The target is an Rrf2 family transcriptional regulator from a Lentisphaerota bacterium.

Target sequence: MKISTKGRYGLRVLLDVALHEDDGVVSLRDISRRQAISQKYLWQVVTPLKAAGLLRAVRGTQGGYALARAPADISLHDIVKILEGADSIVDCVGSPDACERSVDCVARGAWLQIEEQLDSALKAVTLKSLVEKQRDFESRCSPTYMI

Starting binder sequence: GSKRRRLEELIEDFKEFMELFKEKLQEYKESGKSEEAKKTIYNLMDDFLEYMSNELERDPEFSEEEIEIFEKYKRKFEKFAREGGLEEFLEILQ

All structures and binding effects described here were predicted by computer rather than measured.

## Trial 1: binder positions 17 and 47

The Phe17Met + Asp47Glu variant had lower predicted affinity than the starting design and was dropped. Both original residues had rested against the target's Trp43, and Asp47 had also formed a hydrogen bond with target Thr47 and a salt bridge with target Lys50. The variant could not be placed reliably on the target. Losing an aromatic ring beside the tryptophan may have hurt, as may lengthening the acid.

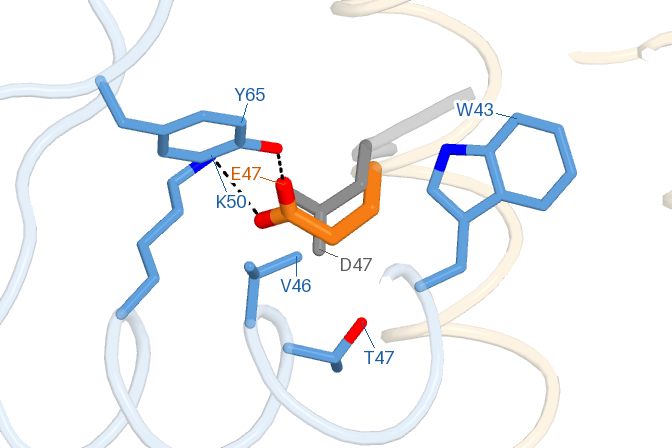
Asp47Glu near target Trp43, Thr47 and Lys50, with the old side chain in gray, the new one in orange and target residues in blue. Here and below, any dashes link polar atoms that lie close in one sampled model; only those that persist from model to model count as bonds in the text.

## Trial 2: binder positions 9 and 13

Owing to Glu9Gln + Asp13Gln, the modelled complex weakened, and the starting design stayed in place. On the binder's first helix, Glu9 had only grazed the target's Arg29, while Asp13 had made a salt bridge to it and a hydrogen bond to target Gln39. No dependable binding mode emerged for the variant. Glutamine can hydrogen-bond but has no charge, so the pair plausibly removed useful attraction to the arginine.

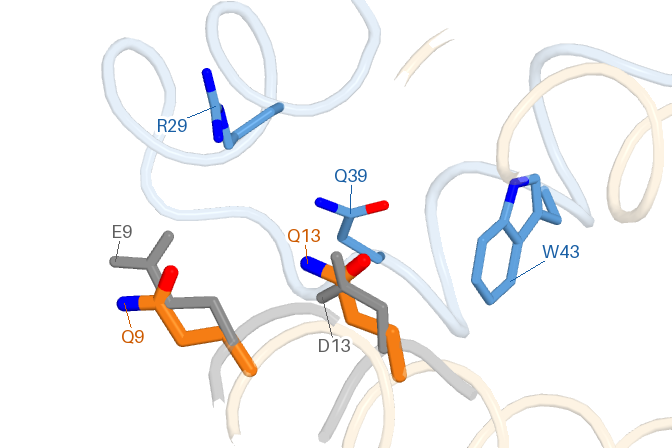
Glu9Gln and Asp13Gln beside target Arg29, Gln39 and Trp43.

## Trial 3: binder positions 13 and 47

For Asp13Gln + Asp47Gln, the computed verdict was strongly unfavorable, and neither mutation was kept. The two aspartates had paired with the target's Arg29 and Lys50, respectively. Both became longer and neutral, and the binder's position became uncertain. The result could not separate charge from size, or one site from the other.

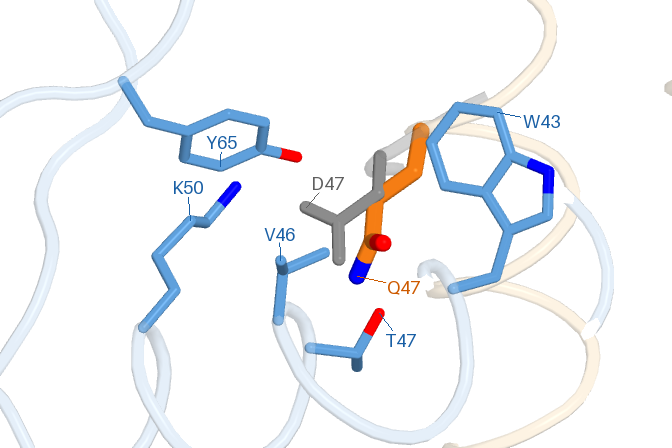
Asp47Gln near target Trp43, Thr47 and Lys50, with the variant laid onto the earlier design's pose.

## Trial 4: binder positions 57 and 84

Once Glu57His + Gly84Asn was made, the binder was predicted to grip the target more tightly, and this became the best design so far. Glu57, at the end of the second helix, had lain against the target's Gly60 and Thr61, whereas histidine only brushed Thr61. Position 84, in the third helix, had no lasting target contact before or after.

Elsewhere, the binder lost hydrogen bonds from Asp13 to target Gln39 and from Tyr51 to target Arg29, and its Asp47 no longer rested on target Trp43. The contacts did not explain the gain.

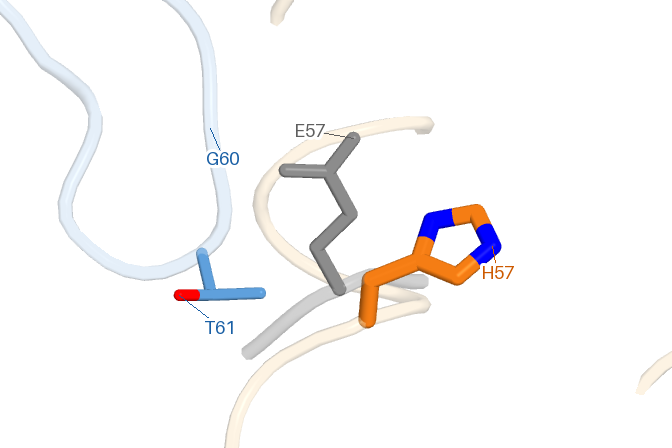
Glu57His beside target Gly60 and Thr61.

## Trial 5: binder positions 44 and 55

For Leu44Ile + Glu55Asn, the model expected binding to fall sharply from the best design so far, and the pair was discarded. Binder Leu44 had nestled against the target's Trp43 and Thr47, while Glu55 had no consistent partner in this design. The variant found no convincing placement. Isoleucine branches closer to the backbone than leucine and may have fitted poorly, though the lost charge at position 55 could also have mattered.

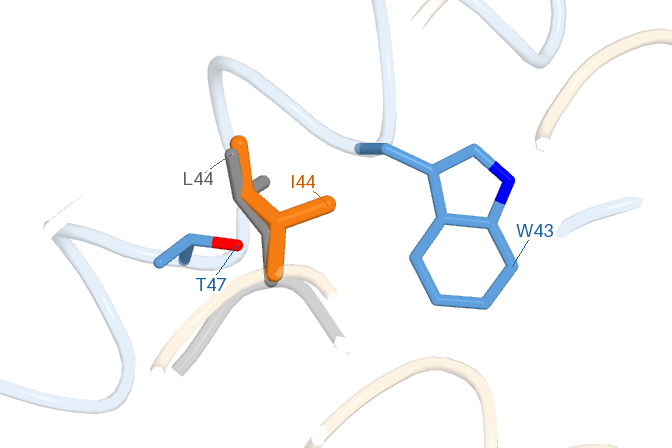
Leu44Ile next to target Trp43 and Thr47.

## Trial 6: binder positions 20 and 24

With Leu20Ala + Lys24Ser, the binder was predicted to bind far less avidly, so the best design so far stood. Leu20, on the first helix, had covered the target's Lys40, Trp43 and Gln44, while Lys24 had only skimmed Gln44. With both shortened, the model could not settle on a complex. Alanine probably left much of leucine's nonpolar contact unfilled.

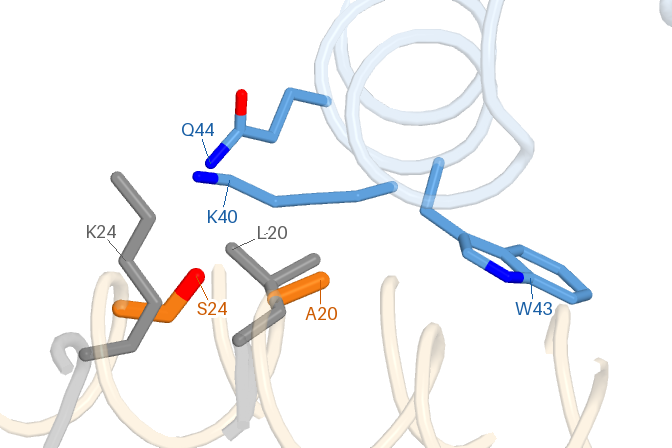
Leu20Ala and Lys24Ser facing target Lys40, Trp43 and Gln44.

## Trial 7: binder positions 20 and 58

The Leu20His + Arg58Asn variant had much lower predicted affinity than the best design so far and was set aside. Arg58, in the loop after the binder's second helix, had hydrogen-bonded to the backbone of target Thr61 and Gly63. The variant's placement was unreliable. Asparagine may have been too short to reach that backbone, and histidine's flat, polar ring may have been a poor substitute for leucine beside target Trp43.

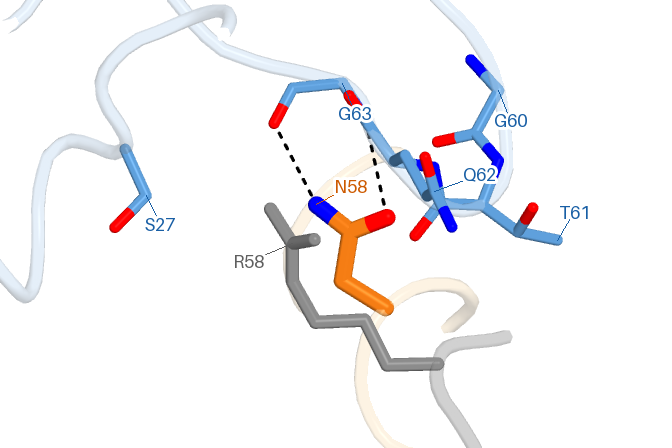
Arg58Asn at the target loop containing Gly60, Thr61, Gln62 and Gly63.

## Trial 8: binder positions 47 and 58

Owing to Asp47Glu + Arg58Lys, the modelled complex weakened greatly, and both mutations were rejected. Asp47 had engaged the target's Thr47 and Lys50, and Arg58 the target's loop backbone, but the variant had no trustworthy pose. Both charges were preserved, which suggested that geometry mattered. Glutamate reaches farther than aspartate, and lysine lacks arginine's broad, flat array of hydrogen-bond donors.

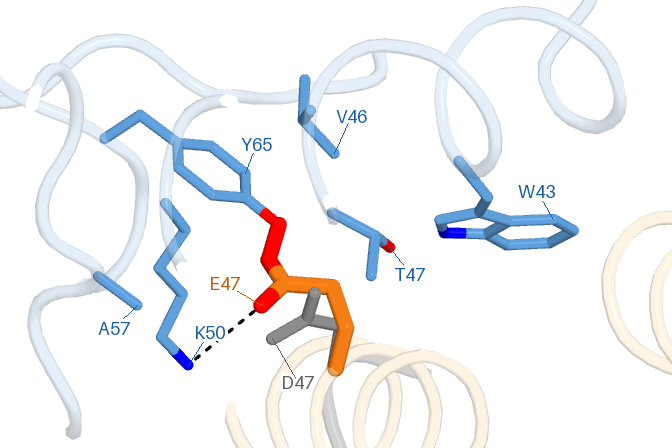
Asp47Glu among target Trp43, Thr47, Lys50 and Tyr65.

## Trial 9: binder positions 13 and 24

Looking at Asp13Glu + Lys24His, the computed verdict was unfavorable, and the best design so far was unchanged. Glu13 kept aspartate's salt bridge to target Arg29 and added a hydrogen bond to target Gln39. His24, like the lysine, only grazed target Gln44. The binder's Asp47 also regained contact with target Trp43, and its Glu55 paired with target Arg29. These apparent gains left the decline unexplained.

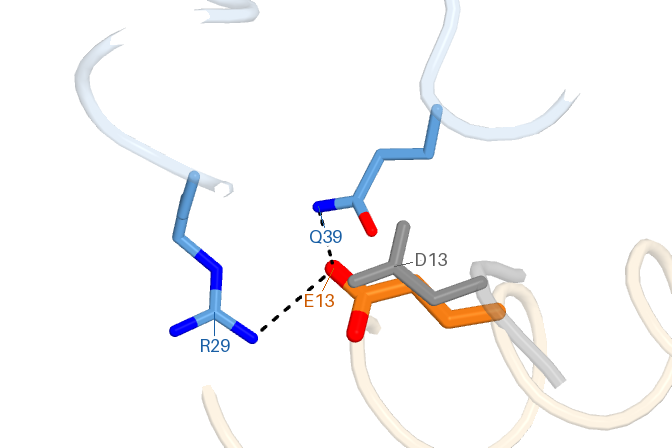
Asp13Glu beside target Arg29 and Gln39.

## Trial 10: binder positions 24 and 47

Once Lys24Arg + Asp47Lys was made, the binder was expected to grip far more loosely than the best design so far, and the pair went no further. Lys24 had been marginal at the interface, whereas Asp47 had bonded to the target's Thr47 and Lys50. No clear binding mode remained. Lysine at position 47 was the likelier problem, bringing a long, positive side chain up against another lysine.

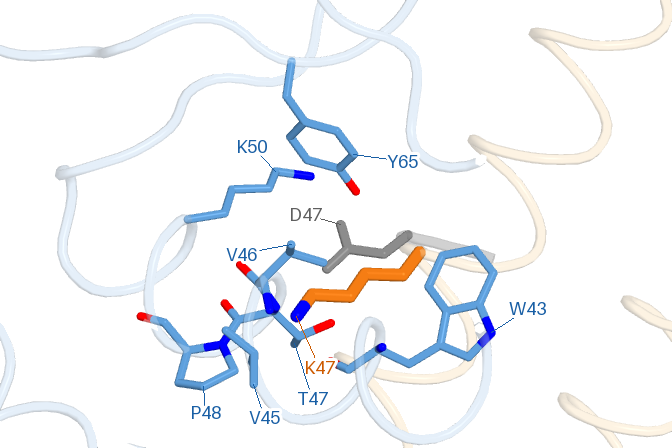
Asp47Lys near target Trp43, Thr47 and Lys50, with the variant laid onto the earlier design's pose.

## Trial 11: binder positions 48 and 51

For Phe48Tyr + Tyr51Phe, the model expected binding to rise, and both mutations joined the best design so far. In effect, a hydroxyl group moved between two rings on the second helix. Position 48 stayed against the target's Trp43. Tyr51 had touched target Leu28 and Trp43 and hydrogen-bonded to target Gln39. Phe51 gave up that bond but lay against those same residues. Binder Leu44, meanwhile, lost contact with target Thr47.

A purely nonpolar ring may have suited the patch by Leu28 and Trp43, but neither mutation was tested alone.

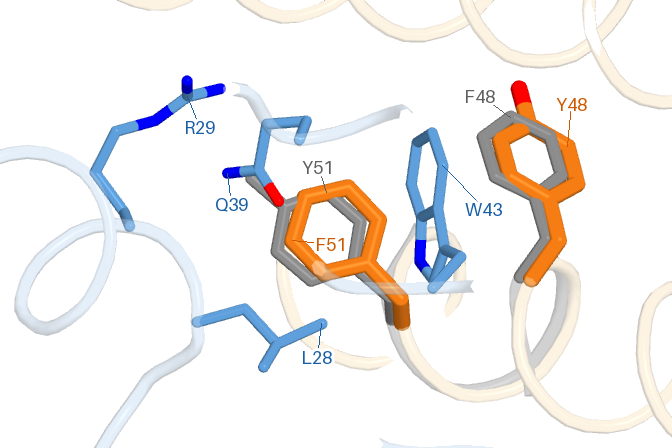
Phe48Tyr and Tyr51Phe with target Leu28, Arg29, Gln39 and Trp43.

## Trial 12: binder positions 44 and 46

With Leu44Phe + Asp46Asn, the binder was predicted to bind much less avidly than the best design so far, and the variant was abandoned. Phe44 kept leucine's contact with target Trp43 and also reached target Thr47. However, Asp46's salt bridge to target Lys50 dwindled to a faint touch from asparagine, and binder Glu9 lost its salt bridge to target Arg33. The lost charge pairs may have outweighed the extra contact, or the ring may have been too bulky.

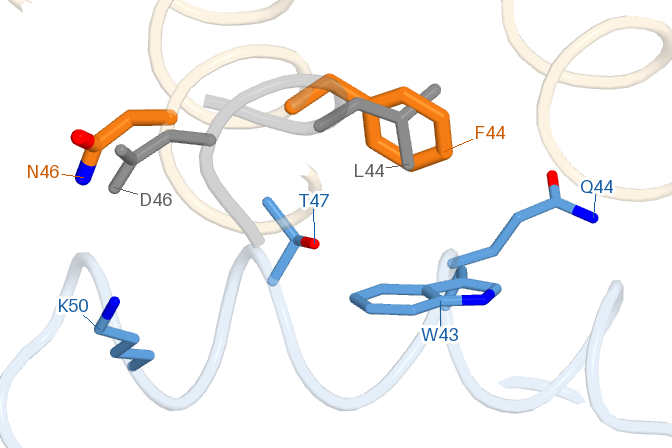
Leu44Phe and Asp46Asn facing target Trp43, Gln44, Thr47 and Lys50.

## Trial 13: binder positions 20 and 54

The Leu20Ile + Asn54Arg variant fell far below the best design so far in predicted affinity and was not kept. Leu20 had rested on the target's Lys40 and Gln44. Asn54 had hydrogen-bonded to the backbone of target Val58 and Gly60 while lying against Arg59 and Gly63. The model could not position the variant with confidence. A compact amide suits exposed backbone, and arginine may have crowded this loop or been repelled by Arg59. Isoleucine's different branching could have contributed too.

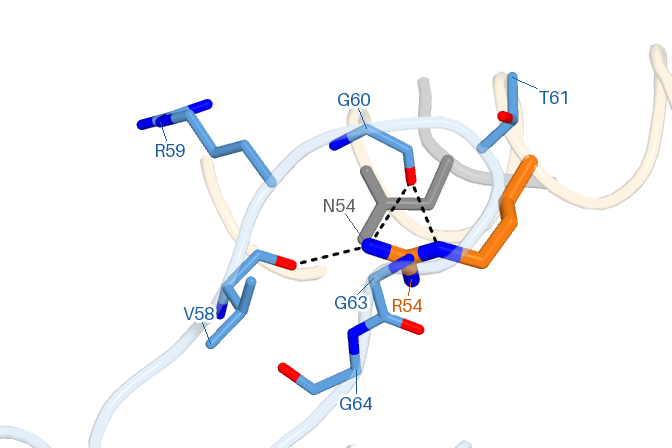
Asn54Arg at the target loop containing Val58, Arg59, Gly60 and Gly63.

## Trial 14: binder positions 43 and 47

Owing to Asn43Asp + Asp47Thr, the modelled complex strengthened greatly, giving a new best design so far. Binder position 43 only skimmed the target's Thr47 and Ala51, before and after. At binder position 47, threonine kept the hydrogen bond to target Thr47, replaced the salt bridge to Lys50 with a hydrogen bond, and settled against Trp43.

Elsewhere, binder Asp13 gained contact with target Trp43, and binder Glu50 hydrogen-bonded to target Tyr65. The binder's Glu9 lost its close contact with target Arg29, and its Glu16 and Glu19 lost their bonds to target Lys40.

Glutamate, glutamine and lysine at position 47 had all appeared in losing variants, so the site seemed to prefer a short polar residue, not necessarily an acid. Threonine offers a hydroxyl for bonding and a methyl for packing. Still, Asp43 preserved the binder's net charge and may have shared the credit.

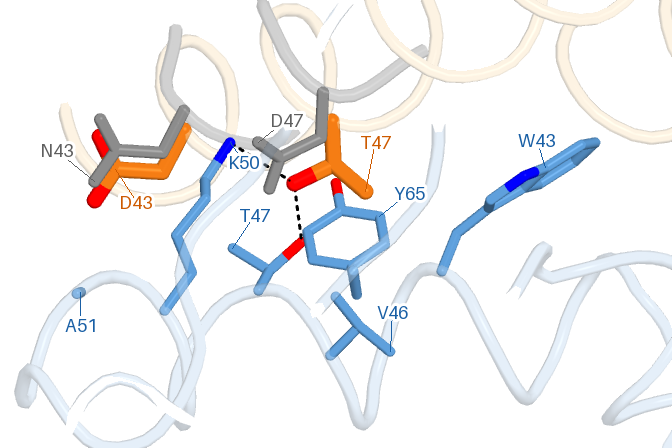
Asn43Asp and Asp47Thr beside target Trp43, Thr47, Lys50 and Ala51.

## Trial 15: binder positions 19 and 24

Looking at Glu19Asp + Lys24Arg, the computed verdict was about neutral, and the best design so far was retained. Shortening Glu19 removed its faint contact with target Lys40, while Arg24 turned lysine's light touch on target Gln44 into a hydrogen bond. Either both effects were small or they offset each other. Tolerance of Arg24 here supported the suspicion that Asp47Lys had driven the loss in trial 10.

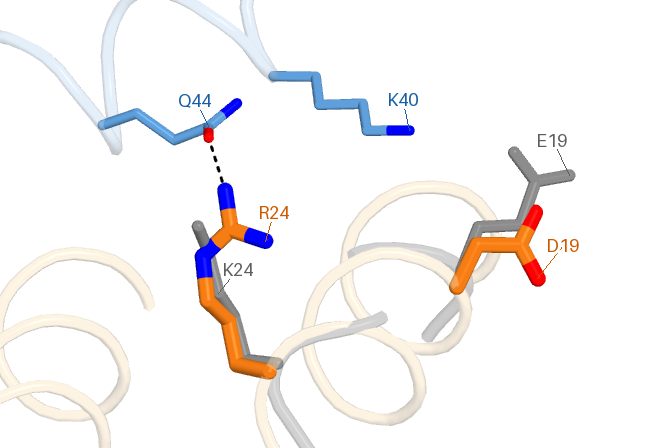
Glu19Asp and Lys24Arg near target Lys40 and Gln44.

## Trial 16: binder positions 23 and 57

Once Glu23Tyr + His57Phe was made, the binder was predicted to grip far more loosely than the best design so far, and the pair was rejected. Glu23 had formed a salt bridge with target Lys40, whereas tyrosine found no stable partner. Phe57 lay against target Gly60 and Thr61, where histidine had only brushed Thr61, and binder Glu50 gained contact with target Ala57. The lost salt bridge was a plausible cause, although closer contact at position 57 had also marked the lower-ranked glutamate version.

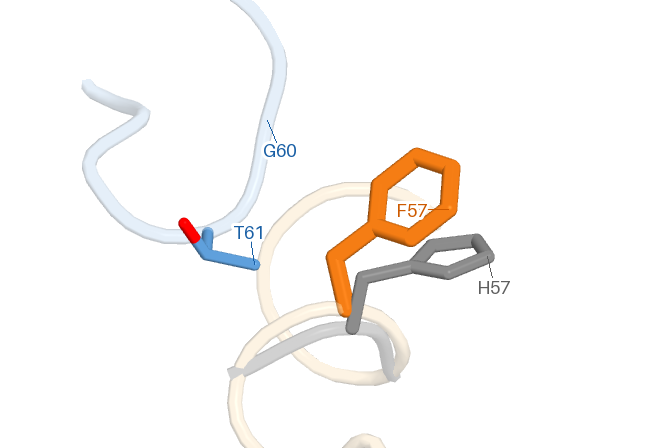
His57Phe beside target Gly60 and Thr61.

## The final design

The best design overall came from trial 14. It carried Asn43Asp + Asp47Thr + Phe48Tyr + Tyr51Phe + Glu57His + Gly84Asn, had a confidently modelled interface, and was predicted to bind far better than the starting design.

Final binder sequence: GSKRRRLEELIEDFKEFMELFKEKLQEYKESGKSEEAKKTIYDLMDTYLEFMSNELHRDPEFSEEEIEIFEKYKRKFEKFARENGLEEFLEILQ

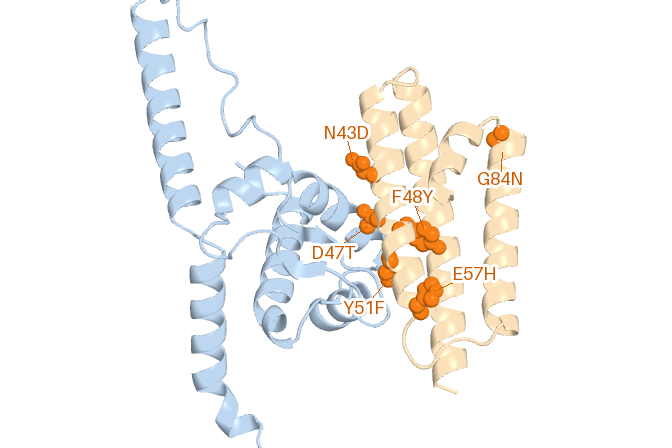
The whole final complex, with the target in pale blue, the binder in pale orange and side chains that differ from the start as orange spheres.

## What this target wants from a binder

The predictions favored a largely nonpolar cluster around the target's Trp43, built from binder Phe17, Leu44, Tyr48 and Phe51, with Leu20 alongside on target Lys40 and Gln44. At binder position 47, they favored a short polar side chain, with threonine touching target Trp43 and hydrogen-bonding to target Thr47 and Lys50.

Around this core, the favored design met the target's positive charges with acids: Glu9 at Arg29 and Arg33, Asp13 at Arg29, Glu23 at Lys40, and Asp46 and Glu50 at Lys50. The binder's Asn54 and Arg58 held the backbone of the target loop from Val58 to Gly63 through hydrogen bonds.

The predictions disfavored variants that replaced either leucine, put a longer side chain at position 47, neutralized the acids at 13, 23 or 46, or altered Asn54 or Arg58. Because mutations came in pairs, each of these single-site lessons remained an inference. Even conservative swaps could be costly, and added contacts did not reliably improve predicted binding.